How does a binder grip a surface that mixes opposite charges with exposed backbone? This site, on a transporter substrate-binding domain-containing protein from Enterobacterales, sets lysines and glutamates around glycine-containing loops, and any polar group buried there must trade water for a new partner. Our binder is a nanobody, numbered sequentially along its chain rather than by an antibody scheme, as is the target. All structures and binding effects here are inferred by computation, not observed.

Target sequence: LSNPVYLDQLAVASIEGYDTLDQLKGKKVGTVEGYAWVTQMENELEGSTTYPSSLNLAQDIQSKRIDAGLEGYGAAVVLNKNSNVKVRLLKADPR

Starting nanobody, our first lead: QVQLVESGGGLVQAGGSLRLSCAASGFTLSRSNTRWYRQAPGKEREWVAAIYGRTGSTYYADSVKGRFTISRDNAKNTVYLQMNSLKPEDTAVYYCNVLEKEGRRIPNEYWGQGTQVTVSA

Predicted structure:
Amino acid sequence: LSNPVYLDQLAVASIEGYDTLDQLKGKKVGTVEGYAWVTQMENELEGSTTYPSSLNLAQDIQSKRIDAGLEGYGAAVVLNKNSNVKVRLLKADPR
Amino acid sequence: QVQLVESGGGLVQAGGSLRLSCAASGFTLSRSNTRWYRQAPGKEREWVAAIYGRTGSTYYADSVKGRFTISRDNAKNTVYLQMNSLKPEDTAVYYCNVLEKEGRRIPNEYWGQGTQVTVSA
Repeated sequence: LSNPVYLDQLAVASIEGYDTLDQLKGKKVGTVEGYAWVTQMENELEGSTTYPSSLNLAQDIQSKRIDAGLEGYGAAVVLNKNSNVKVRLLKADPR
Repeated sequence: QVQLVESGGGLVQAGGSLRLSCAASGFTLSRSNTRWYRQAPGKEREWVAAIYGRTGSTYYADSVKGRFTISRDNAKNTVYLQMNSLKPEDTAVYYCNVLEKEGRRIPNEYWGQGTQVTVSA
């Protein structure tokens, strides 16, 4: 087989352990530039903060400047592993 | 100059009501997302409610849903938090927070100084 194609699954990083879009509504949420789902997030979560990198996002979650981040699961796990930030895969809502 | 002025806090008996106000000057709340947070002594700050600027949609923490109502009066550039059926657990300093994005990648963020709400048994 050719090299496997890996797609980062979308995760919620938060101290509270959120894992649905409904839980994020109303809260201060960050995302990372360049992900295809950023437009959907802005439609669902109006007024989100867009960060230039996963590192910048993780720093603000860990310092409690924002309530949650939406980003790739792999990056979220690595960047938050030594903190009180929980990383949960985003549960799908009815499509 | 930008200013957020909170008011309406006070002492109230359990079961009572209060209405908090967050009045803004220097920018328009109808294009900003406004949130209420609260912090009780010895606890971390807790999100309570939000109203989105573009859509006017409202959201509530489970602990206050059905008891609190956030609203906005665009003519007065003021957001309100109507708090009914207050419980001693609602005792906290309540903070108004505003995010003004207006095409920015990172929004401008403003906080009020807080208003004390005390609910006695």

## Y59→P

Q: Is Y59→P, in CDR2, harmful or helpful to the complex?

A: Harmful, by prediction. The tyrosine rests against target K25 and G26, while the proline variant finds no reliable binding position. Proline removes the aromatic face and constrains the backbone, and either could matter.

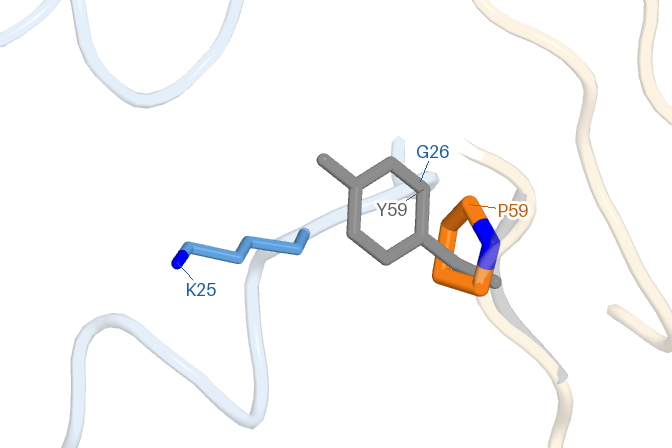
Y59→P is overlaid on the lead's pose near target K25 and G26, with the old side chain gray, the new one orange and target residues blue. Throughout, dashed lines are the polar contacts of just the one model drawn; the discussion ignores those that don't recur across predictions.

## N33→P

Q: Does the N33→P variant, altered in CDR1, lose or gain affinity?

A: It gains a great deal of predicted affinity and becomes the current lead. Asparagine only grazes target E46 and G47, whereas proline settles against E46. Binder R35 and G53 also gain hydrogen bonds to E46, though T55 loses one. The rigid ring may steady the surrounding loops.

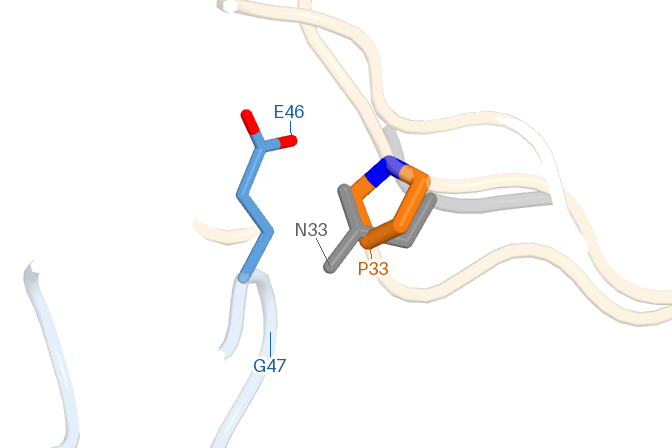
N33→P is shown beside target E46 and G47.

## Y59→W

Q: Is the Y59→W variant a stronger binder than the current lead?

A: No, it is predicted to be much weaker. Tryptophan still covers target K25 and G26, but binder T55 loses its backbone hydrogen bond to target E46. The larger ring may nudge CDR2 out of place.

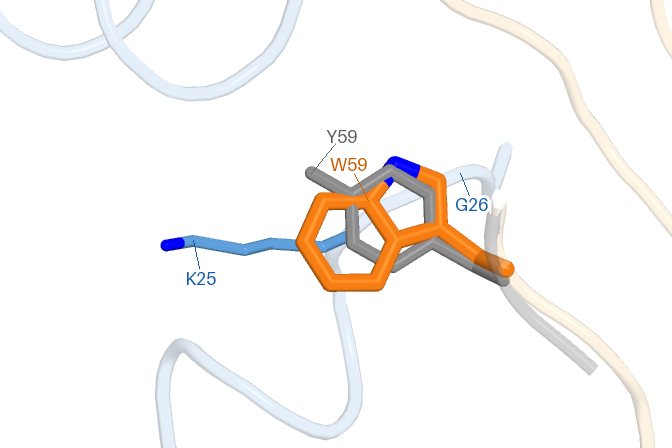
Y59→W is shown with target K25 and G26.

## E109→R

Q: Is binding impaired by E109→R in CDR3?

A: Yes, severely, in the model. Glutamate forms salt bridges with target K28 and R65, and with arginine no dependable complex emerges. A positive charge facing two others is the likely trouble.

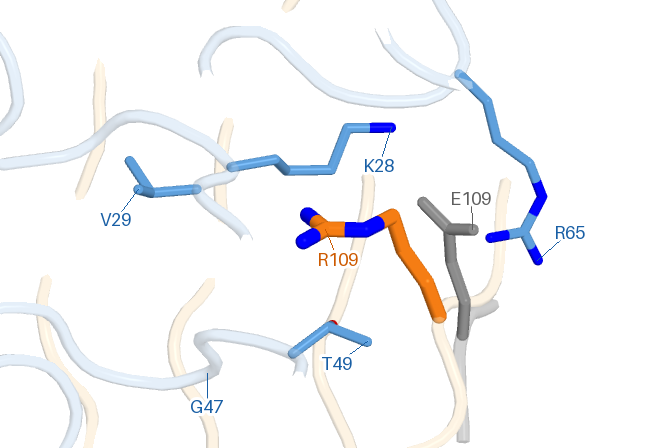
E109→R is overlaid on the lead's pose near target K28 and R65.

## L99→K

Q: How does the L99→K variant compare with the current lead in affinity?

A: Its predicted affinity falls far short. This CDR3 leucine lies against target K28 and G47, and the lysine variant has no convincing placement. Leucine can cover the hydrocarbon stem of K28, whereas lysine probably brings repulsion.

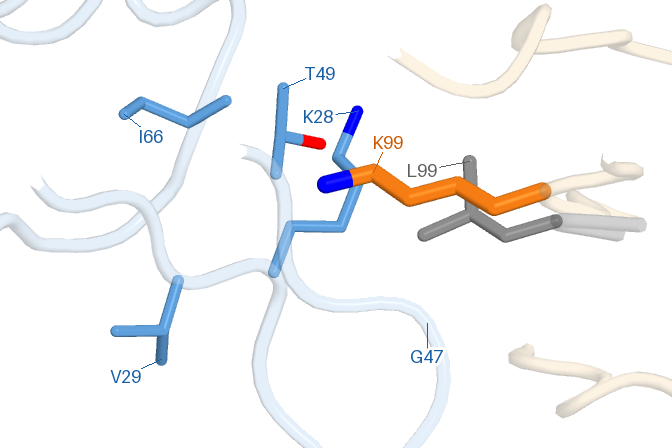
L99→K is overlaid on the lead's pose near target K28 and G47.

## G53→A

Q: If the binder carried G53→A in CDR2, would binding get stronger?

A: Yes, it is expected to, and this variant becomes the current lead. Both residues make the same backbone hydrogen bond to target E46, so contacts do not explain the gain. Alanine may simply make the loop less floppy.

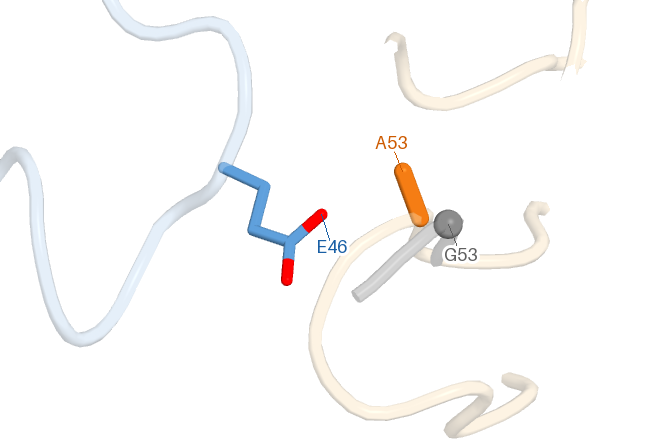
G53→A is shown beside target E46.

## A50→K

Q: Is A50→K, in CDR2, harmful or helpful?

A: Very harmful, as computed. Alanine sits against target G26, and with lysine the model cannot place the binder with confidence. A long cation probably lacks room here, with target K25 and K27 nearby.

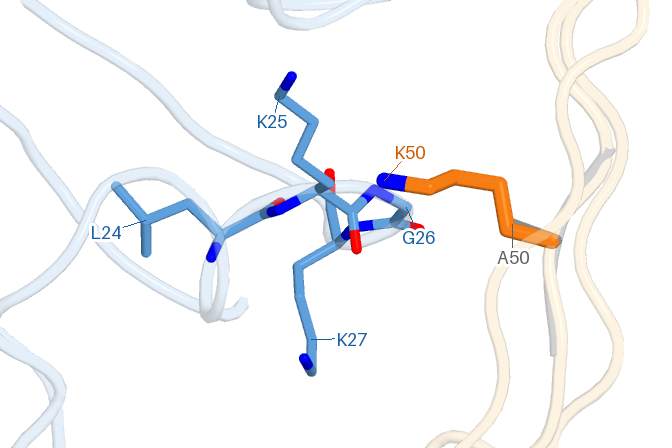
A50→K is overlaid on the lead's pose near target K25, G26 and K27.

## P33→E

Q: Does the P33→E variant lose or gain affinity?

A: It loses heavily in predicted affinity. Glutamate touches target E46 and G47 as proline does, but puts a negative charge beside E46, a likely penalty. Binder R35 loses its bond to the E46 backbone, and new contacts between binder R105 and target T50 do not compensate.

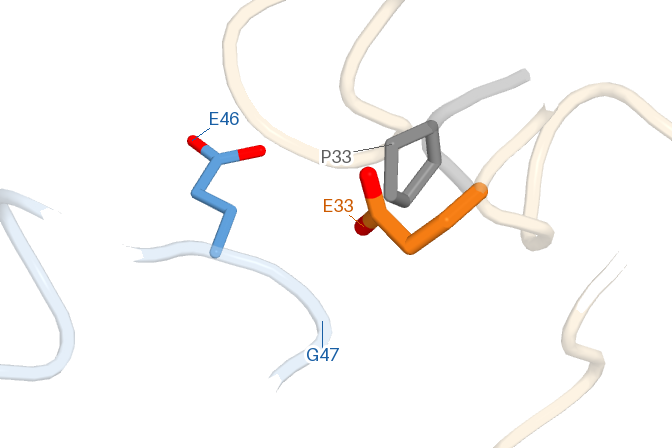
P33→E is shown with target E46 and G47.

## N97→H

Q: Is the N97→H variant, altered in CDR3, a stronger binder?

A: No, it is predicted to be about equivalent, so we keep asparagine. Histidine leans on target K28, which asparagine only brushes here. More contact does not automatically help.

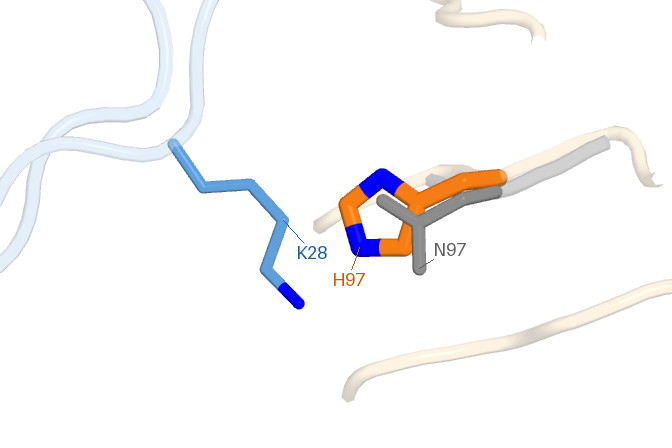
N97→H is shown beside target K28.

## K101→R

Q: Is binding impaired by K101→R in CDR3?

A: No, modelled binding is preserved, and the current lead stands. Arginine keeps the hydrogen bond to the backbone of target S48 but drops lysine's salt bridge with target E42, suggesting that this bridge adds little.

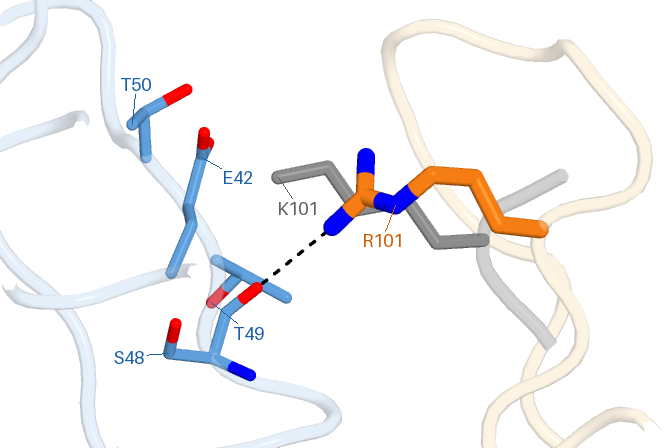
K101→R is shown with target E42 and S48.

## A53→R

Q: How does the A53→R variant compare with the current lead?

A: It falls short in predicted affinity. Arginine retains the backbone bond to target E46 without adding a salt bridge, and binder T55 loses its own backbone bond to E46. Bulk here may disturb the loop.

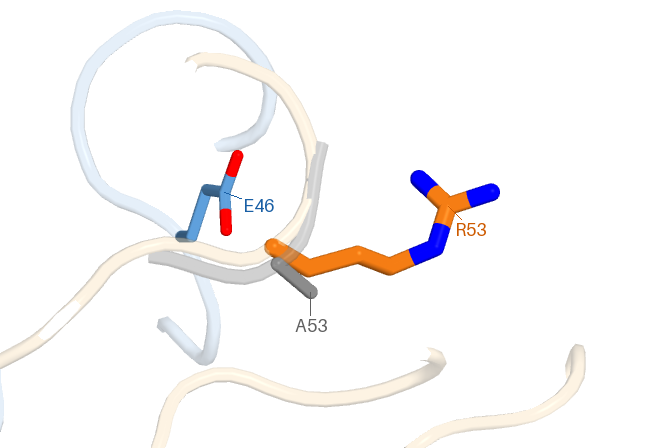
A53→R is shown beside target E46.

## Y59→V

Q: If the binder carried Y59→V, would binding get stronger?

A: No, it is expected to weaken sharply. Valine still touches target K25 and G26, and a like-charge approach between binder R45 and target K28 even disappears. The contacts leave the loss unexplained, though a small branched group may substitute poorly for a flat ring.

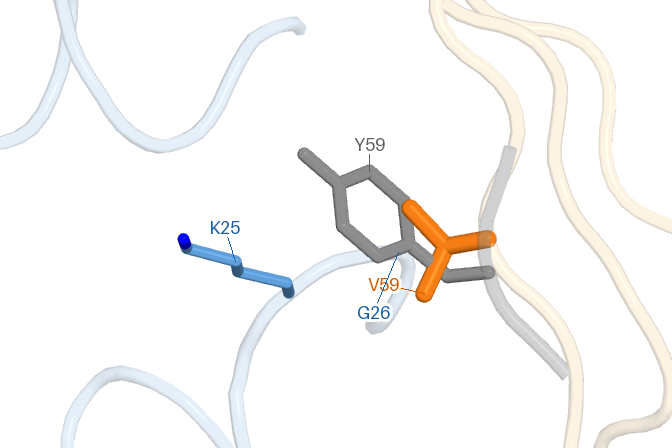
Y59→V is shown with target K25 and G26.

## Y52→F

Q: Is Y52→F, in CDR2, harmful or helpful?

A: Very harmful, the model predicts. Phenylalanine keeps the packing against target G26, L45 and E46, but cannot make tyrosine's hydrogen bond to the G26 backbone. The loss comes even though binder R45 no longer crowds target K28, so the hydroxyl appears important.

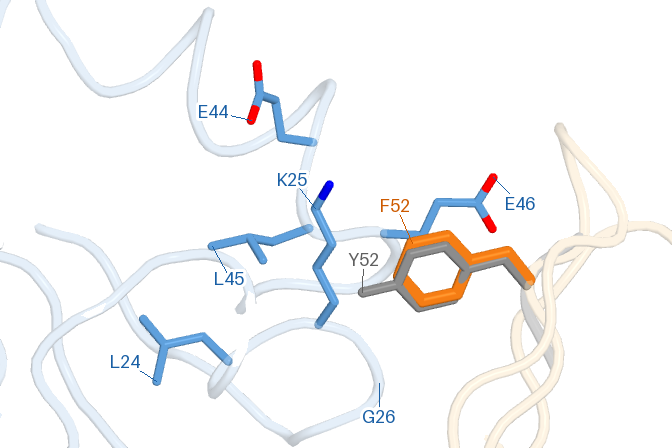
Y52→F is shown with target G26, L45 and E46.

## R35→G

Q: Does the R35→G variant, altered in CDR1, lose or gain affinity?

A: It loses much of its predicted affinity. Arginine hydrogen-bonds to the backbone of target G26, K27 and E46 and lies along G26 through K28. With glycine, no trustworthy complex is found. Arginine's branched hydrogen-bond donors seem to tie the two target loops to the binder.

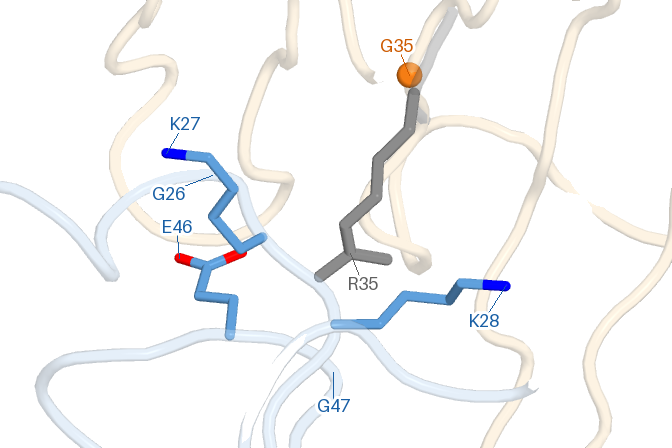
R35→G is overlaid on the lead's pose near target G26, K27, K28 and E46.

## R54→G

Q: Is the R54→G variant, altered in CDR2, a stronger binder?

A: No, it is computed to be weaker. Arginine bonds to the backbone of target N43 and holds target E46 by both a salt bridge and a backbone hydrogen bond, while glycine makes no lasting contact. Binder Y52 gains a bond to E46, but T55 loses one. Both lost attraction and a looser loop may contribute.

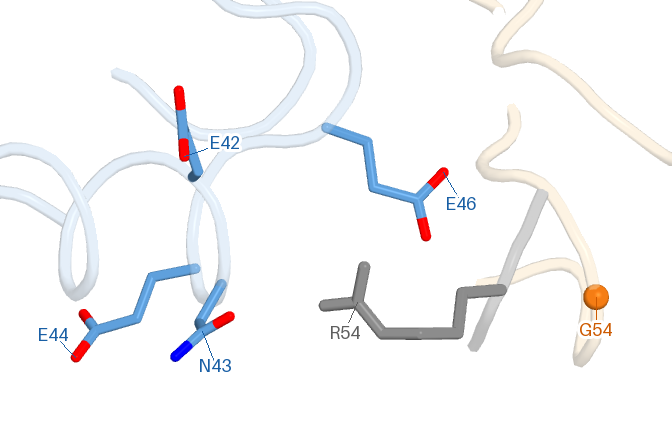
R54→G is shown with target N43 and E46.

## Y52→R

Q: Is binding impaired by Y52→R?

A: Yes, greatly, by prediction. Arginine gains a salt bridge with target E46 and a bond to the target N43 backbone, but abandons target G26 and L45. Binder Y59 also slips off G26 and T55 loses its bond to E46, although R105 gains contact with target T50. As with phenylalanine, the missing G26 hydrogen bond is a likely cause.

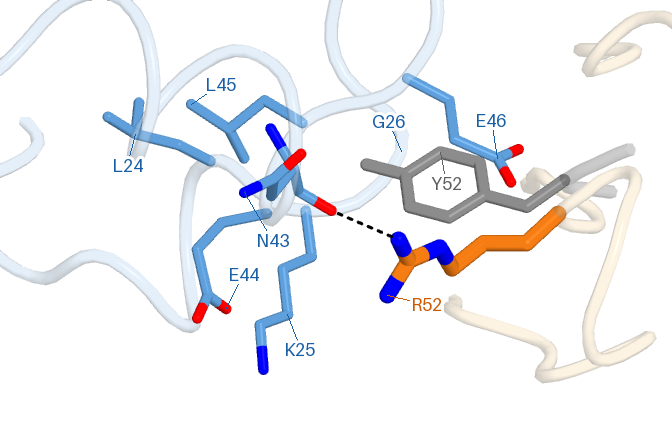
Y52→R is shown with target G26, N43, L45 and E46.

## Y59→F

Q: How does the Y59→F variant compare with the current lead?

A: It matches closely in predicted affinity, and we keep tyrosine. Both rings rest on target K25 and G26. Taken with proline, tryptophan and valine, this suggests that position 59 needs a six-membered aromatic ring but, unlike position 52, no hydroxyl.

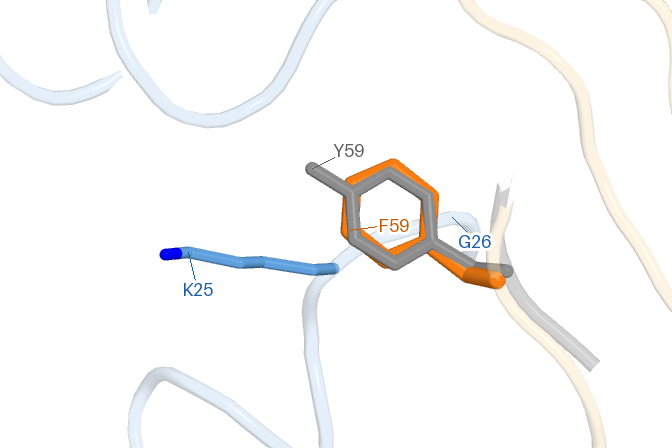
Y59→F is shown with target K25 and G26.

## E109→Q

Q: If the binder carried E109→Q, would binding get stronger?

A: Yes, in the model, and this variant becomes the current lead. The salt bridge with target K28 gives way to hydrogen bonds with K28 and the backbone of target R65. Binder P107 gains a backbone bond to R65 and binder R45 stops crowding K28, while binder K101 loses its links to target E42 and S48. Position 109 apparently needs to accept hydrogen bonds, which arginine does poorly, more than it needs negative charge.

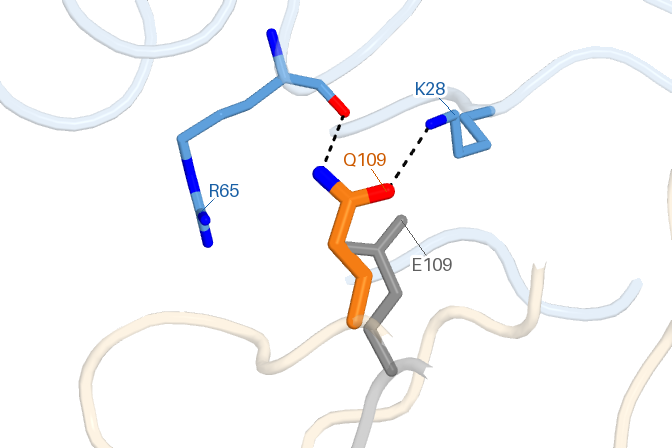
E109→Q is shown with target K28 and R65.

## P107→I

Q: Is P107→I, in CDR3, harmful or helpful?

A: Helpful, by prediction, making this variant the current lead. Proline touches target T49 and Y51 and bonds through its backbone to target R65, yet isoleucine has no persistent target contact. Elsewhere, binder N97 bonds to target K28 and binder K101 engages target S48 and T49, while binder R54 releases target N43. The benefit is probably indirect, with CDR3 free to resettle.

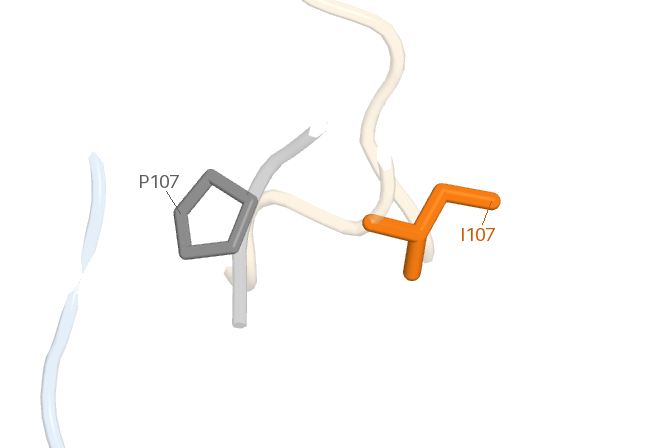
P107→I is shown with the two binders superimposed and no target residue near enough to draw.

## What this target wants

The best design carries N33→P, G53→A, P107→I and E109→Q. It is predicted to bind far better than the starting nanobody, through a confidently modelled interface.

Final sequence: QVQLVESGGGLVQAGGSLRLSCAASGFTLSRSPTRWYRQAPGKEREWVAAIYARTGSTYYADSVKGRFTISRDNAKNTVYLQMNSLKPEDTAVYYCNVLEKEGRRIINQYWGQGTQVTVSA

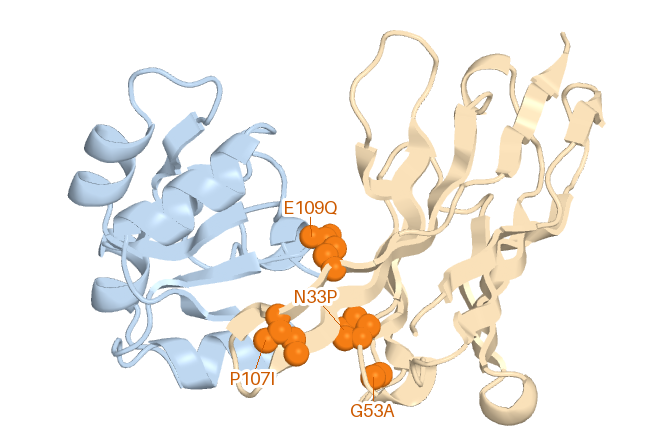
The final complex shows the target in pale blue and the binder in pale orange, with substituted side chains as orange spheres.

The predictions favor a close fit around the target's K25 to K28 loop. Binder R35 and Y52 supply hydrogen bonds to its backbone, with a small alanine at 50, tyrosine or phenylalanine at 59, and nonpolar leucine at 99. Framework W47 and Y37 also touch this loop, but remain untested.

Near target E46, the predictions favor compact proline at binder position 33, alanine at 53 and arginine at 54. In CDR3, they favor neutral glutamine at 109, facing target K28 and R65, and isoleucine over proline at 107. Positions 97 and 101 each tolerate the one alternative tried.

They disfavor positive charge at 50, 99 or 109, negative charge at 33, bulk at 53, and above all trading away the backbone hydrogen bonds of R35 or Y52, which at 52 even a new salt bridge does not replace.